Target, a VapC family toxin from a type II toxin-antitoxin system of Actinomycetota: MSLLLDTATLIWATADPSRLSPAAAAALDGADDLFVSAASAWEVATKHRLGRLPTVGRLIERWDTELERFDLGQLDIAHRHTIRAGAIDVPHHDPFDRIIAAQAEIEDMTLVANDRAFDLFPVRRLW

Starting binder, a nanobody (VHH): EVQLVESGGGLVQAGGSLRLFCAASGFTFDDVLSAWLRQAPGKRREWVALIWSDGSTYYADSVKDRFTISRDNAKNTVSLQMNSLKPEDTAIYFCARRFAGTPLLWGQGTQVTVSS

Modelled complex:
Amino acid sequence: MSLLLDTATLIWATADPSRLSPAAAAALDGADDLFVSAASAWEVATKHRLGRLPTVGRLIERWDTELERFDLGQLDIAHRHTIRAGAIDVPHHDPFDRIIAAQAEIEDMTLVANDRAFDLFPVRRLW
Amino acid sequence: EVQLVESGGGLVQAGGSLRLFCAASGFTFDDVLSAWLRQAPGKRREWVALIWSDGSTYYADSVKDRFTISRDNAKNTVSLQMNSLKPEDTAIYFCARRFAGTPLLWGQGTQVTVSS
């Protein structure tokens, strides 16, 4: 099973795993492949610059090393992902979430996310 | 094959109430999300009310405290109670439902007209 983490799950898995649900924690332990989107890198860097994520400095500075340490694969954003993210007709406008949902759909991954807004998208959500 | 049919629309005076129903035919247990949307003439379709399988709800600000979405799993129906109706609530109302692993399914819509 291939899993894609949303940004909040990435932050919690790397910095505060007590925030993960029991099901999310078990899935992260048992999955064959775990992925993080380049959209999450963009979101984390953006929100940190704006003063909204004060504890992610190490993650940003050491992105490759930190993802490797947690056995997280990096998922690049392709044109097909961004086109789909722009086209999905749902009332959720966060561009980071829309790209992540489109990638989960196109790459046939289960999305690990607490945010129920992802249920609006054609993806399976695990929490 | 699952089909969605809306009913309960009609003409009502401002301040009045209507209850919309969305029936699903065909057999399915794996509901994830049910929703009501609306489209007024010349406007984009907007999400009005959502209900997840665990009973959690979301309402657009324009209808909050006036509209109530409900599910009846035994009858496989979703309803929208609309109170204190205003002329700006005039629209075609669509039921939408997501079952696990499927695209969002839509009904044909039902007209609600609120006169002043």
């Amino acid at each position: 099973m291939s899993l894609l983490l949303d940004t909040a799950t990435l932050i919690w898995a790397t910095a505060d795993p007590s925030r993960l649900s029991p099901a999310a924690a078990a899935a992260l332990d048992g999955a064959d492949d775990l992925f993080v989107s380049a959209a999450s890198a963009w979101e984390v860097a953006t929100k940190h610059r704006l003063g909204r994520l004060p504890t992610v400095g190490r993650l940003i500075e050491r992105w490759d090393t930190e993802l490797e340490r947690f056995d997280l694969g990096q998922l690049d954003i392709a044109h097909r992902h961004t086109i789909r993210a722009g086209a999905i007709d749902v009332p959720h406008h966060d561009p980071f979430d829309r790209i992540i949902a489109a990638q989960a759909e196109i790459e046939d991954m289960t999305l690990v996310a607490n945010d129920r807004a992802f249920d609006l998208f054609p993806v399976r959500r695990l929490w | 094959e699952v089909q969605l049919v809306e009913s309960g629309g009609g003409l009502v005076q401002a301040g009045g109430s209507l209850r919309l129903f969305c029936a699903a035919s065909g057999f399915t247990f794996d509901d994830v999300l049910s929703a009501w949307l609306r489209q007024a003439p010349g406007k984009r379709r907007e999400w009005v009310a959502l209900i997840w399988s665990d009973g959690s709800t979301y309402y657009a600000d324009s209808v909050k405290d006036r509209f109530t979405i409900s599910r009846d799993n035994a009858k496989n129906t979703v309803s929208l109670q609309m109170n204190s109706l205003k002329p700006e609530d005039t629209a075609i109302y669509f039921c939408a439902r997501r079952f696990a692993g499927t695209p969002l399914l839509w009904g044909q819509g039902t007209q609600v007209t609120v006169s002043s």

The site comprised the target's helical residues R116, A117, D119 and L120 and its loop residues D89, V90, P91 and F121 through R124. Numbering runs sequentially along each chain, without an antibody scheme.

All structures were computed, and each outcome came from comparing predicted interfaces rather than from measurement. Every swap was made in the binder, and each variant was judged against the incumbent, the best design up to that point.

## Variant 1: CDR1 and CDR2

V32T and L33P in CDR1 came with S56E in CDR2. The starting design had no reliable pose, so the old residues had no assignable contacts. Introduced together, the swaps were a neutral change for predicted binding. The pose remained uncertain, and the starting design stayed the incumbent.

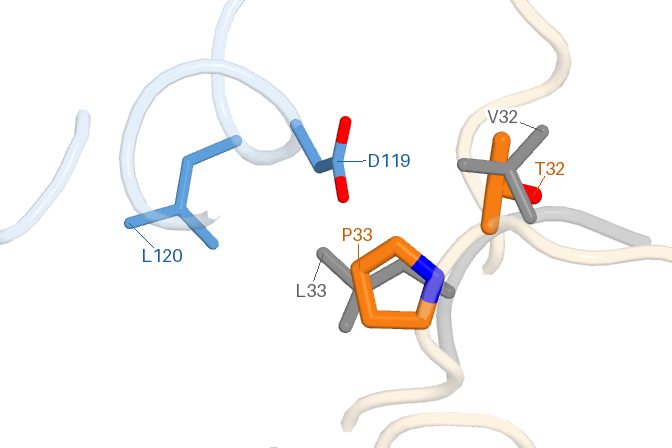
Binder swaps L33P and V32T near target D119 and L120, with old side chains gray, new ones orange and target residues blue, as in all close-ups. The close-ups each come from a single predicted structure, whose polar contacts are dashed; the text goes by what most predictions agree on, which may be fewer bonds.

## Variant 2: position 32

V32H replaced a CDR1 valine, still without known partners, with a larger, polar ring. The computed verdict for binding was impairment, and the swap was dropped. With no dependable pose on either side, contacts could not explain why.

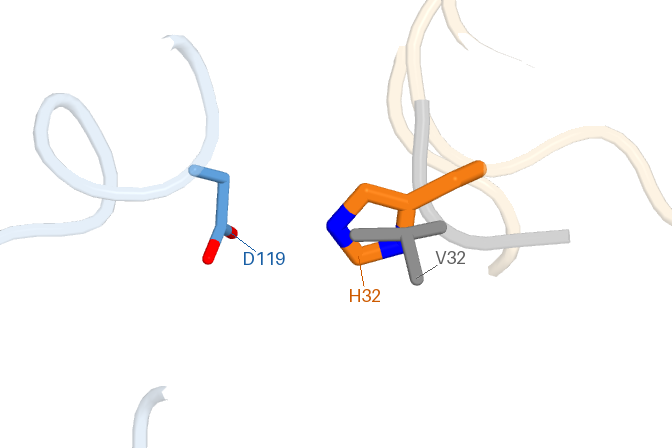
Binder swap V32H with target D119.

## Variant 3: position 33

L33G removed the side chain of the neighboring CDR1 leucine, whose contacts were also unknown. Once it was gone, the binder was predicted to hold the target more loosely. The pose was still unresolved, so a loss of hydrophobic surface was only a possible cause. L33 stayed.

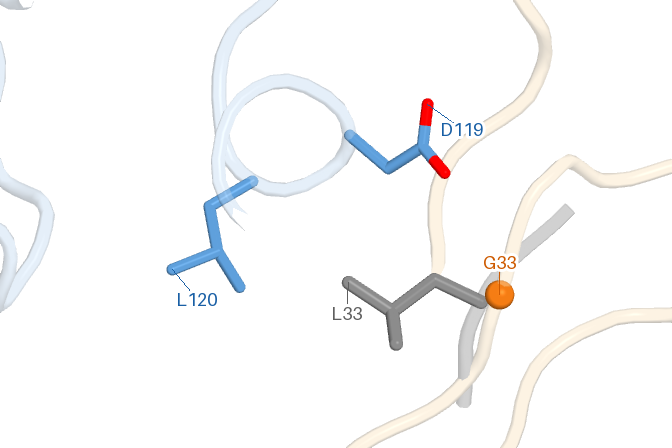
Binder swap L33G with target D119 and L120.

## Variant 4: position 101

G101A added a methyl group to a CDR3 glycine that had no defined place on the target. Compared with the incumbent, this binder showed a large gain in predicted affinity and took its place.

A credible pose emerged, with A101 packed against target V123. The methyl probably supplied a small hydrophobic contact, and may also have steadied the loop, since alanine allows fewer backbone conformations than glycine.

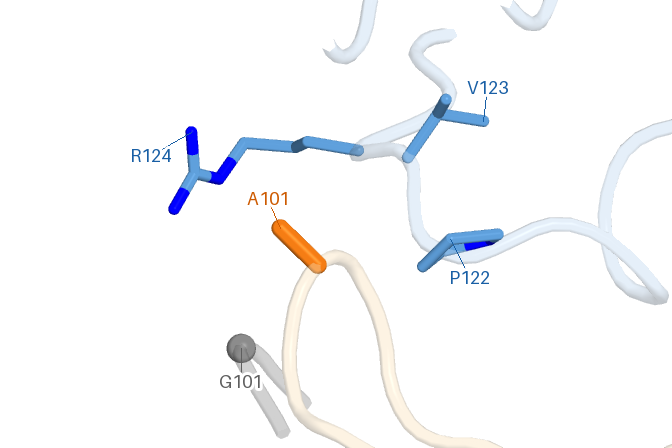
Binder swap G101A with target P122, V123 and R124.

## Variant 5: position 54

D54T changed a CDR2 aspartate that formed a salt bridge with target R116. The swap was a large setback for predicted binding. T54 made no lasting contact with the target, presumably because a neutral hydroxyl could not replace the carboxylate's attraction to arginine. D54 was kept.

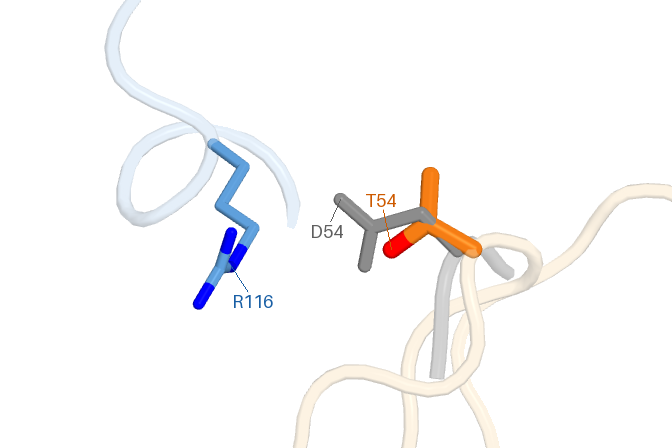
Binder swap D54T with target R116.

## Variant 6: position 100

A100Y put a large ring on a CDR3 residue whose backbone hydrogen-bonded to that of target V123. The modelled verdict was severe impairment of binding, and the swap was discarded. The variant had no trustworthy pose. Backbone pairing requires a close approach, which tyrosine may have obstructed.

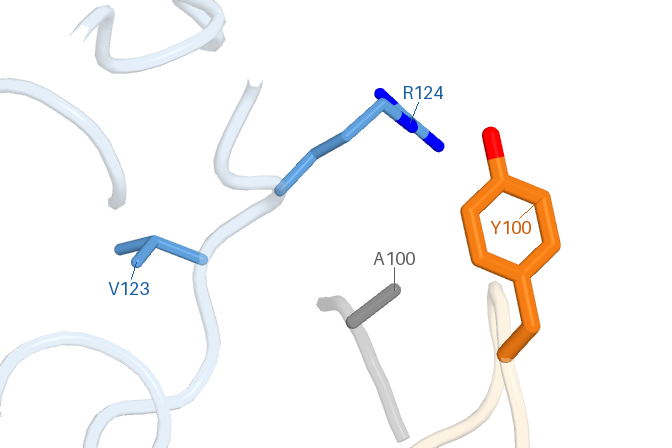
Binder swap A100Y, laid onto the incumbent's pose, with target V123 and R124.

## Variant 7: CDR2 and CDR3

S56A, Y58F and A100I came together. In CDR2, S56 had hydrogen-bonded to target R116 and Y58 had rested on target P91, while A100 paired with the target's V123 backbone. With these swaps in place, the binder was expected to bind far more loosely, and the incumbent stood.

The pose became uncertain. Bulk at position 100 was again a suspect, but its effect could not be separated from the loss of the CDR2 hydroxyls.

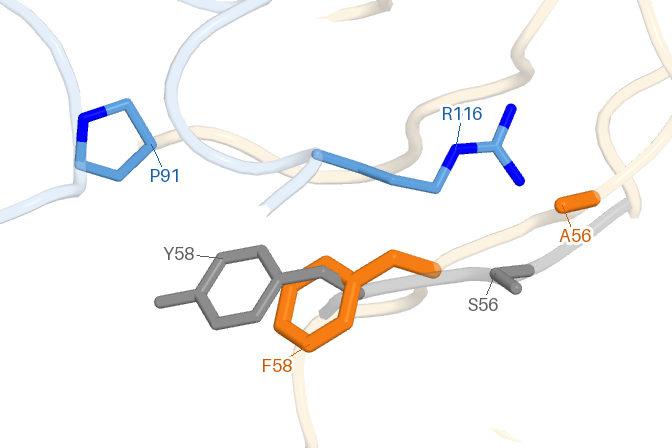
Binder swaps S56A and Y58F with target P91 and R116.

## Variant 8: position 33

L33I exchanged the CDR1 leucine, now packed against target D119 and L120, for its isomer. Relative to the incumbent, the binder showed a large loss of predicted affinity, and no convincing pose remained. Isoleucine is similarly hydrophobic but branches nearer the backbone, so shape probably mattered here. L33 was retained.

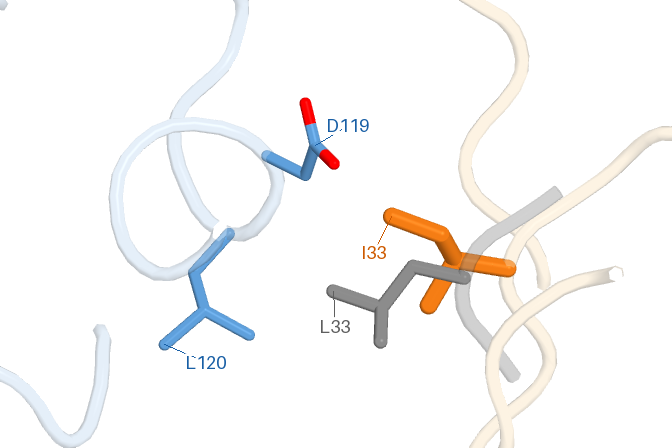
Binder swap L33I with target D119 and L120.

## Variant 9: position 32

V32G removed a CDR1 side chain that had no steady contact with the target. Introduced into this binder, it was an improvement for predicted binding and was carried forward.

G32 made no steady contact either, so contacts did not explain the gain. Glycine may have let the loop settle more comfortably around neighboring L33.

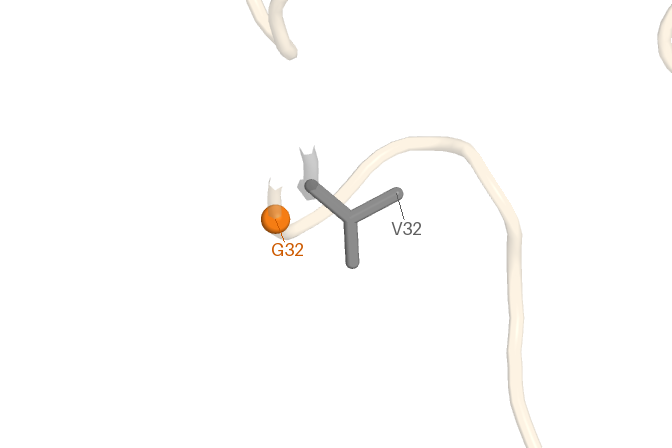
Binder swap V32G, with no target residue close enough to be drawn.

## Variant 10: CDR2 and CDR3

W52Y, R98K and A101F were combined. W52 in CDR2 had packed on target R116 and D119, hydrogen-bonding to D119 and the R116 backbone. R98 in CDR3 had hydrogen-bonded to the target's L120 backbone and lain against F121 and P122, while A101 touched target V123. The computed verdict for binding was heavy impairment, so the incumbent remained.

The pose shifted. Y52 held only target D119, K98 bonded to the target backbone at D119 and F121 and packed on L120, and F101 touched target V123 and R124. Binder L37, R44 and R45 gained contacts, but L33 lost target L120 and framework W47 lost target V90 and P91. The new contacts apparently did not make up for that hydrophobic packing, though no single swap could be blamed.

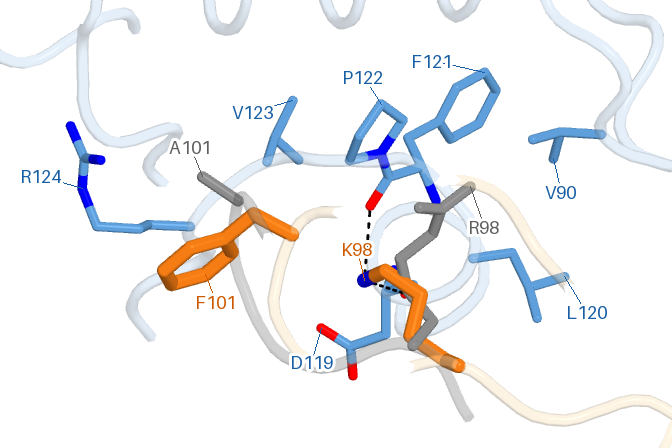
Binder swaps R98K and A101F with target V90 and D119 through R124.

## Variant 11: CDR2 and CDR3

L50I and W52F in CDR2 came with A100G in CDR3. L50 had packed on target L120, W52 had engaged target R116 and D119, and A100 had touched target R124 while pairing with the V123 backbone. Once these swaps were made, the binder was predicted to bind more tightly and became the incumbent.

I50 packed on target P91, as Y58 now did again, and F52 lay against target R116 and L120. G100 kept the backbone bond. Better hydrophobic fit may have outweighed the loss of tryptophan's hydrogen bonds, but the credit belonged to the set.

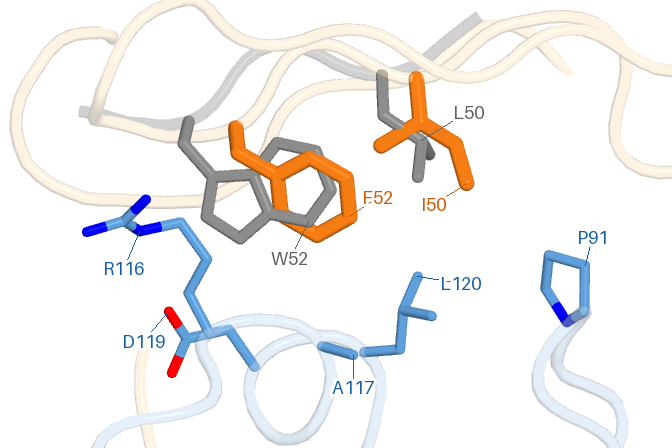
Binder swaps W52F and L50I with target P91, R116, A117, D119 and L120.

## Variant 12: CDR2 and CDR3

F52W, G100D and A101N altered residues that had, respectively, packed on target R116 and L120, paired with the target's V123 backbone, and touched its V123 side chain. Against the incumbent, this binder showed a steep loss of predicted affinity and was set aside.

W52 regained its bond to the target's R116 backbone, and N101 touched target V123 and R124. D100 packed on target R124 but lacked the backbone bond, while I50 lost target P91. The missing backbone pairing was a plausible cause, though not an isolated one.

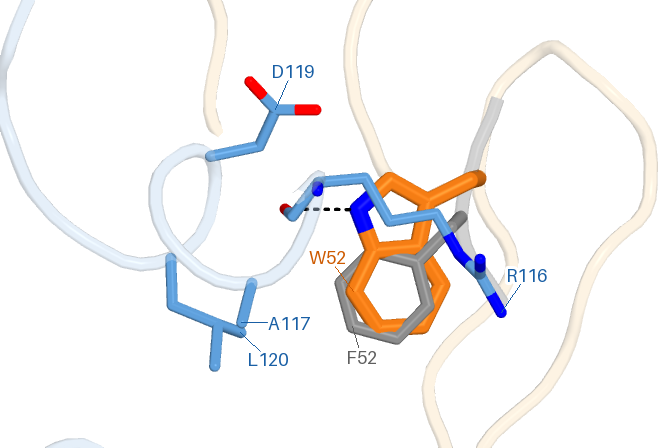
Binder swap F52W with target R116, A117, D119 and L120.

## Variant 13: all three CDRs

L33N, I50V and A101D changed the residues packing on target D119 and L120, on P91, and on V123, respectively. Together they were a major setback for predicted binding, and none was kept.

No reliable pose was found. The swaps shortened one hydrophobic side chain and made the others polar or charged, any of which could have weakened the packing.

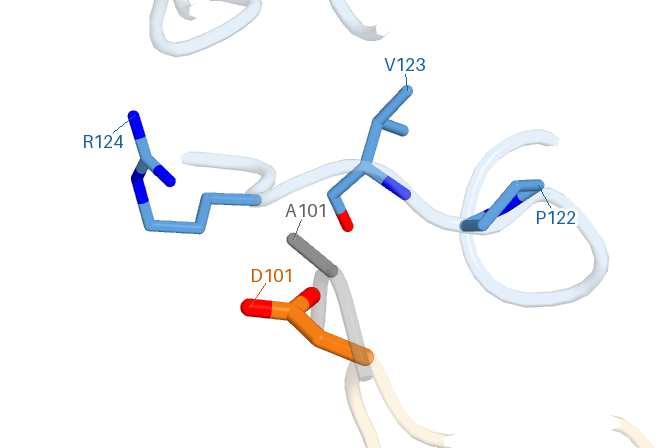
Binder swap A101D with target P122, V123 and R124.

## Variant 14: CDR2 and CDR3

S56Y, G100F and A101F introduced aromatic rings. S56 by now only grazed target R116, while G100 and A101 sat against target V123. The modelled verdict for binding was severe impairment, leaving the incumbent in place.

The pose could no longer be assigned. Crowding in CDR3 would fit the earlier results at position 100, although Y56 might also have contributed.

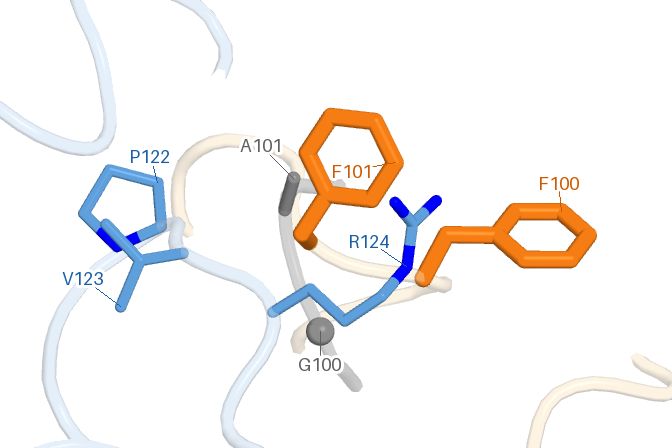
Binder swaps A101F and G100F with target P122, V123 and R124.

## Variant 15: positions 52 and 98

F52Y came with R98K. F52 had packed on target R116 and L120, and R98 had held the target's L120 backbone, F121 and P122. With both swaps, the binder was expected to bind much more loosely, and neither was adopted.

The pose moved much as in variant 10. Y52 hydrogen-bonded to target D119, K98 bonded to the target backbone at D119, F121 and V123, and binder R45 formed a salt bridge with target D89. Meanwhile L33 lost target L120, and W47 lost target D89 and V90. The new polar bonds seemed to favor a poorer placement, but Y52 and K98 were never tried apart.

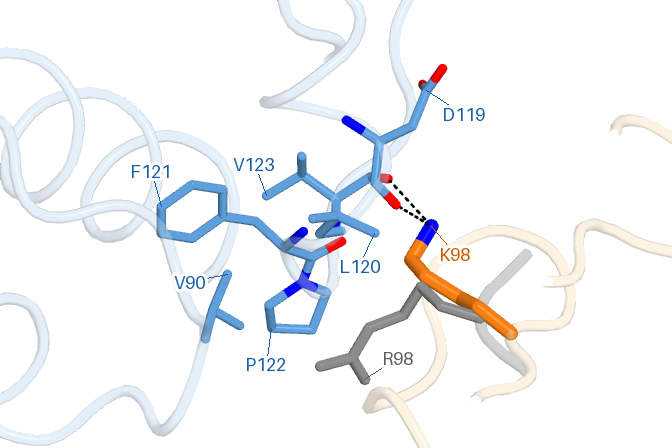
Binder swap R98K with target V90 and D119 through V123.

## Variant 16: positions 56 and 58

S56G and Y58Q changed CDR2, where S56 brushed target R116 and Y58 packed on target P91. In comparison to the incumbent, this binder showed a gain in predicted affinity, and both swaps were kept.

G56 still only skimmed target R116, whereas Q58 hydrogen-bonded to the target's P91 backbone. Glutamine's amide suits a proline carbonyl and may explain the gain, though glycine's share was unknown.

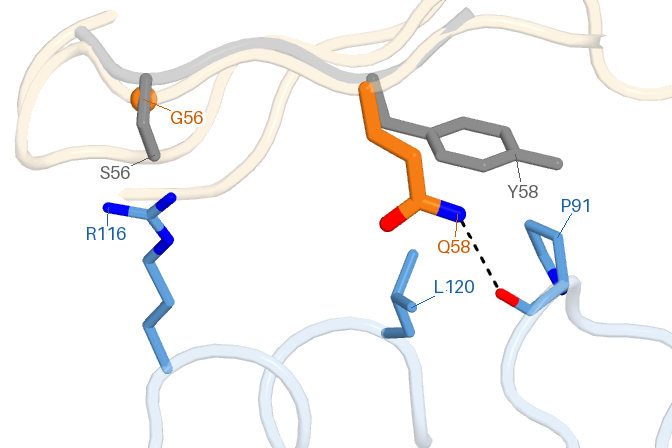
Binder swaps Y58Q and S56G with target P91, R116 and L120.

## What the target asks of a binder

Variant 16 was the best design overall, with a confident modelled interface and far better predicted binding than the start. It carried V32G, L50I, W52F, S56G, Y58Q, A100G and G101A.

Final binder: EVQLVESGGGLVQAGGSLRLFCAASGFTFDDGLSAWLRQAPGKRREWVAIIFSDGGTQYADSVKDRFTISRDNAKNTVSLQMNSLKPEDTAIYFCARRFGATPLLWGQGTQVTVSS

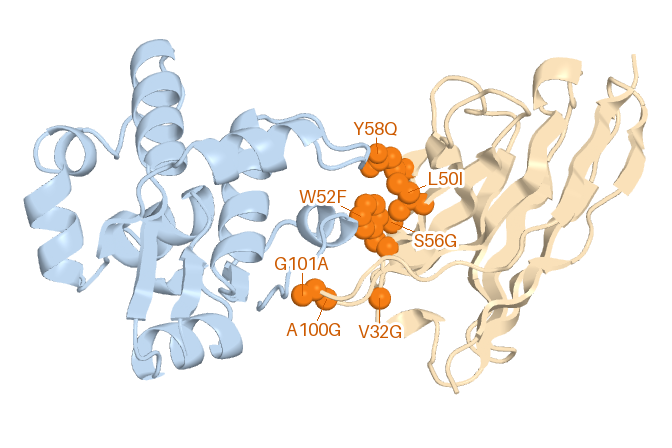
The final complex, with the target pale blue, the binder pale orange and side chains that differ from the start as orange spheres.

The predictions favored a hydrophobic cluster around target L120, made of binder L33, W47, I50 and F52. I50 and W47 also covered target P91, and W47 packed on target V90 and bonded to the D89 backbone. Around this cluster they favored specific polar partners: an acidic D54 for target R116, the Q58 amide for the target's P91 backbone, and R98 bonding to the target's L120 backbone while lying along F121 and P122.

Against target V123, small residues fared best, with G100 pairing backbone to backbone and A101 supplying a methyl group. Glycine was also favored at position 32, away from direct contact.

The predictions argued against replacing L33, even with isoleucine, and against removing the charge at 54. They also disfavored bulk at 100 and, less certainly because those swaps came in groups, large or polar residues at 101 and the pairing of Y52 with K98.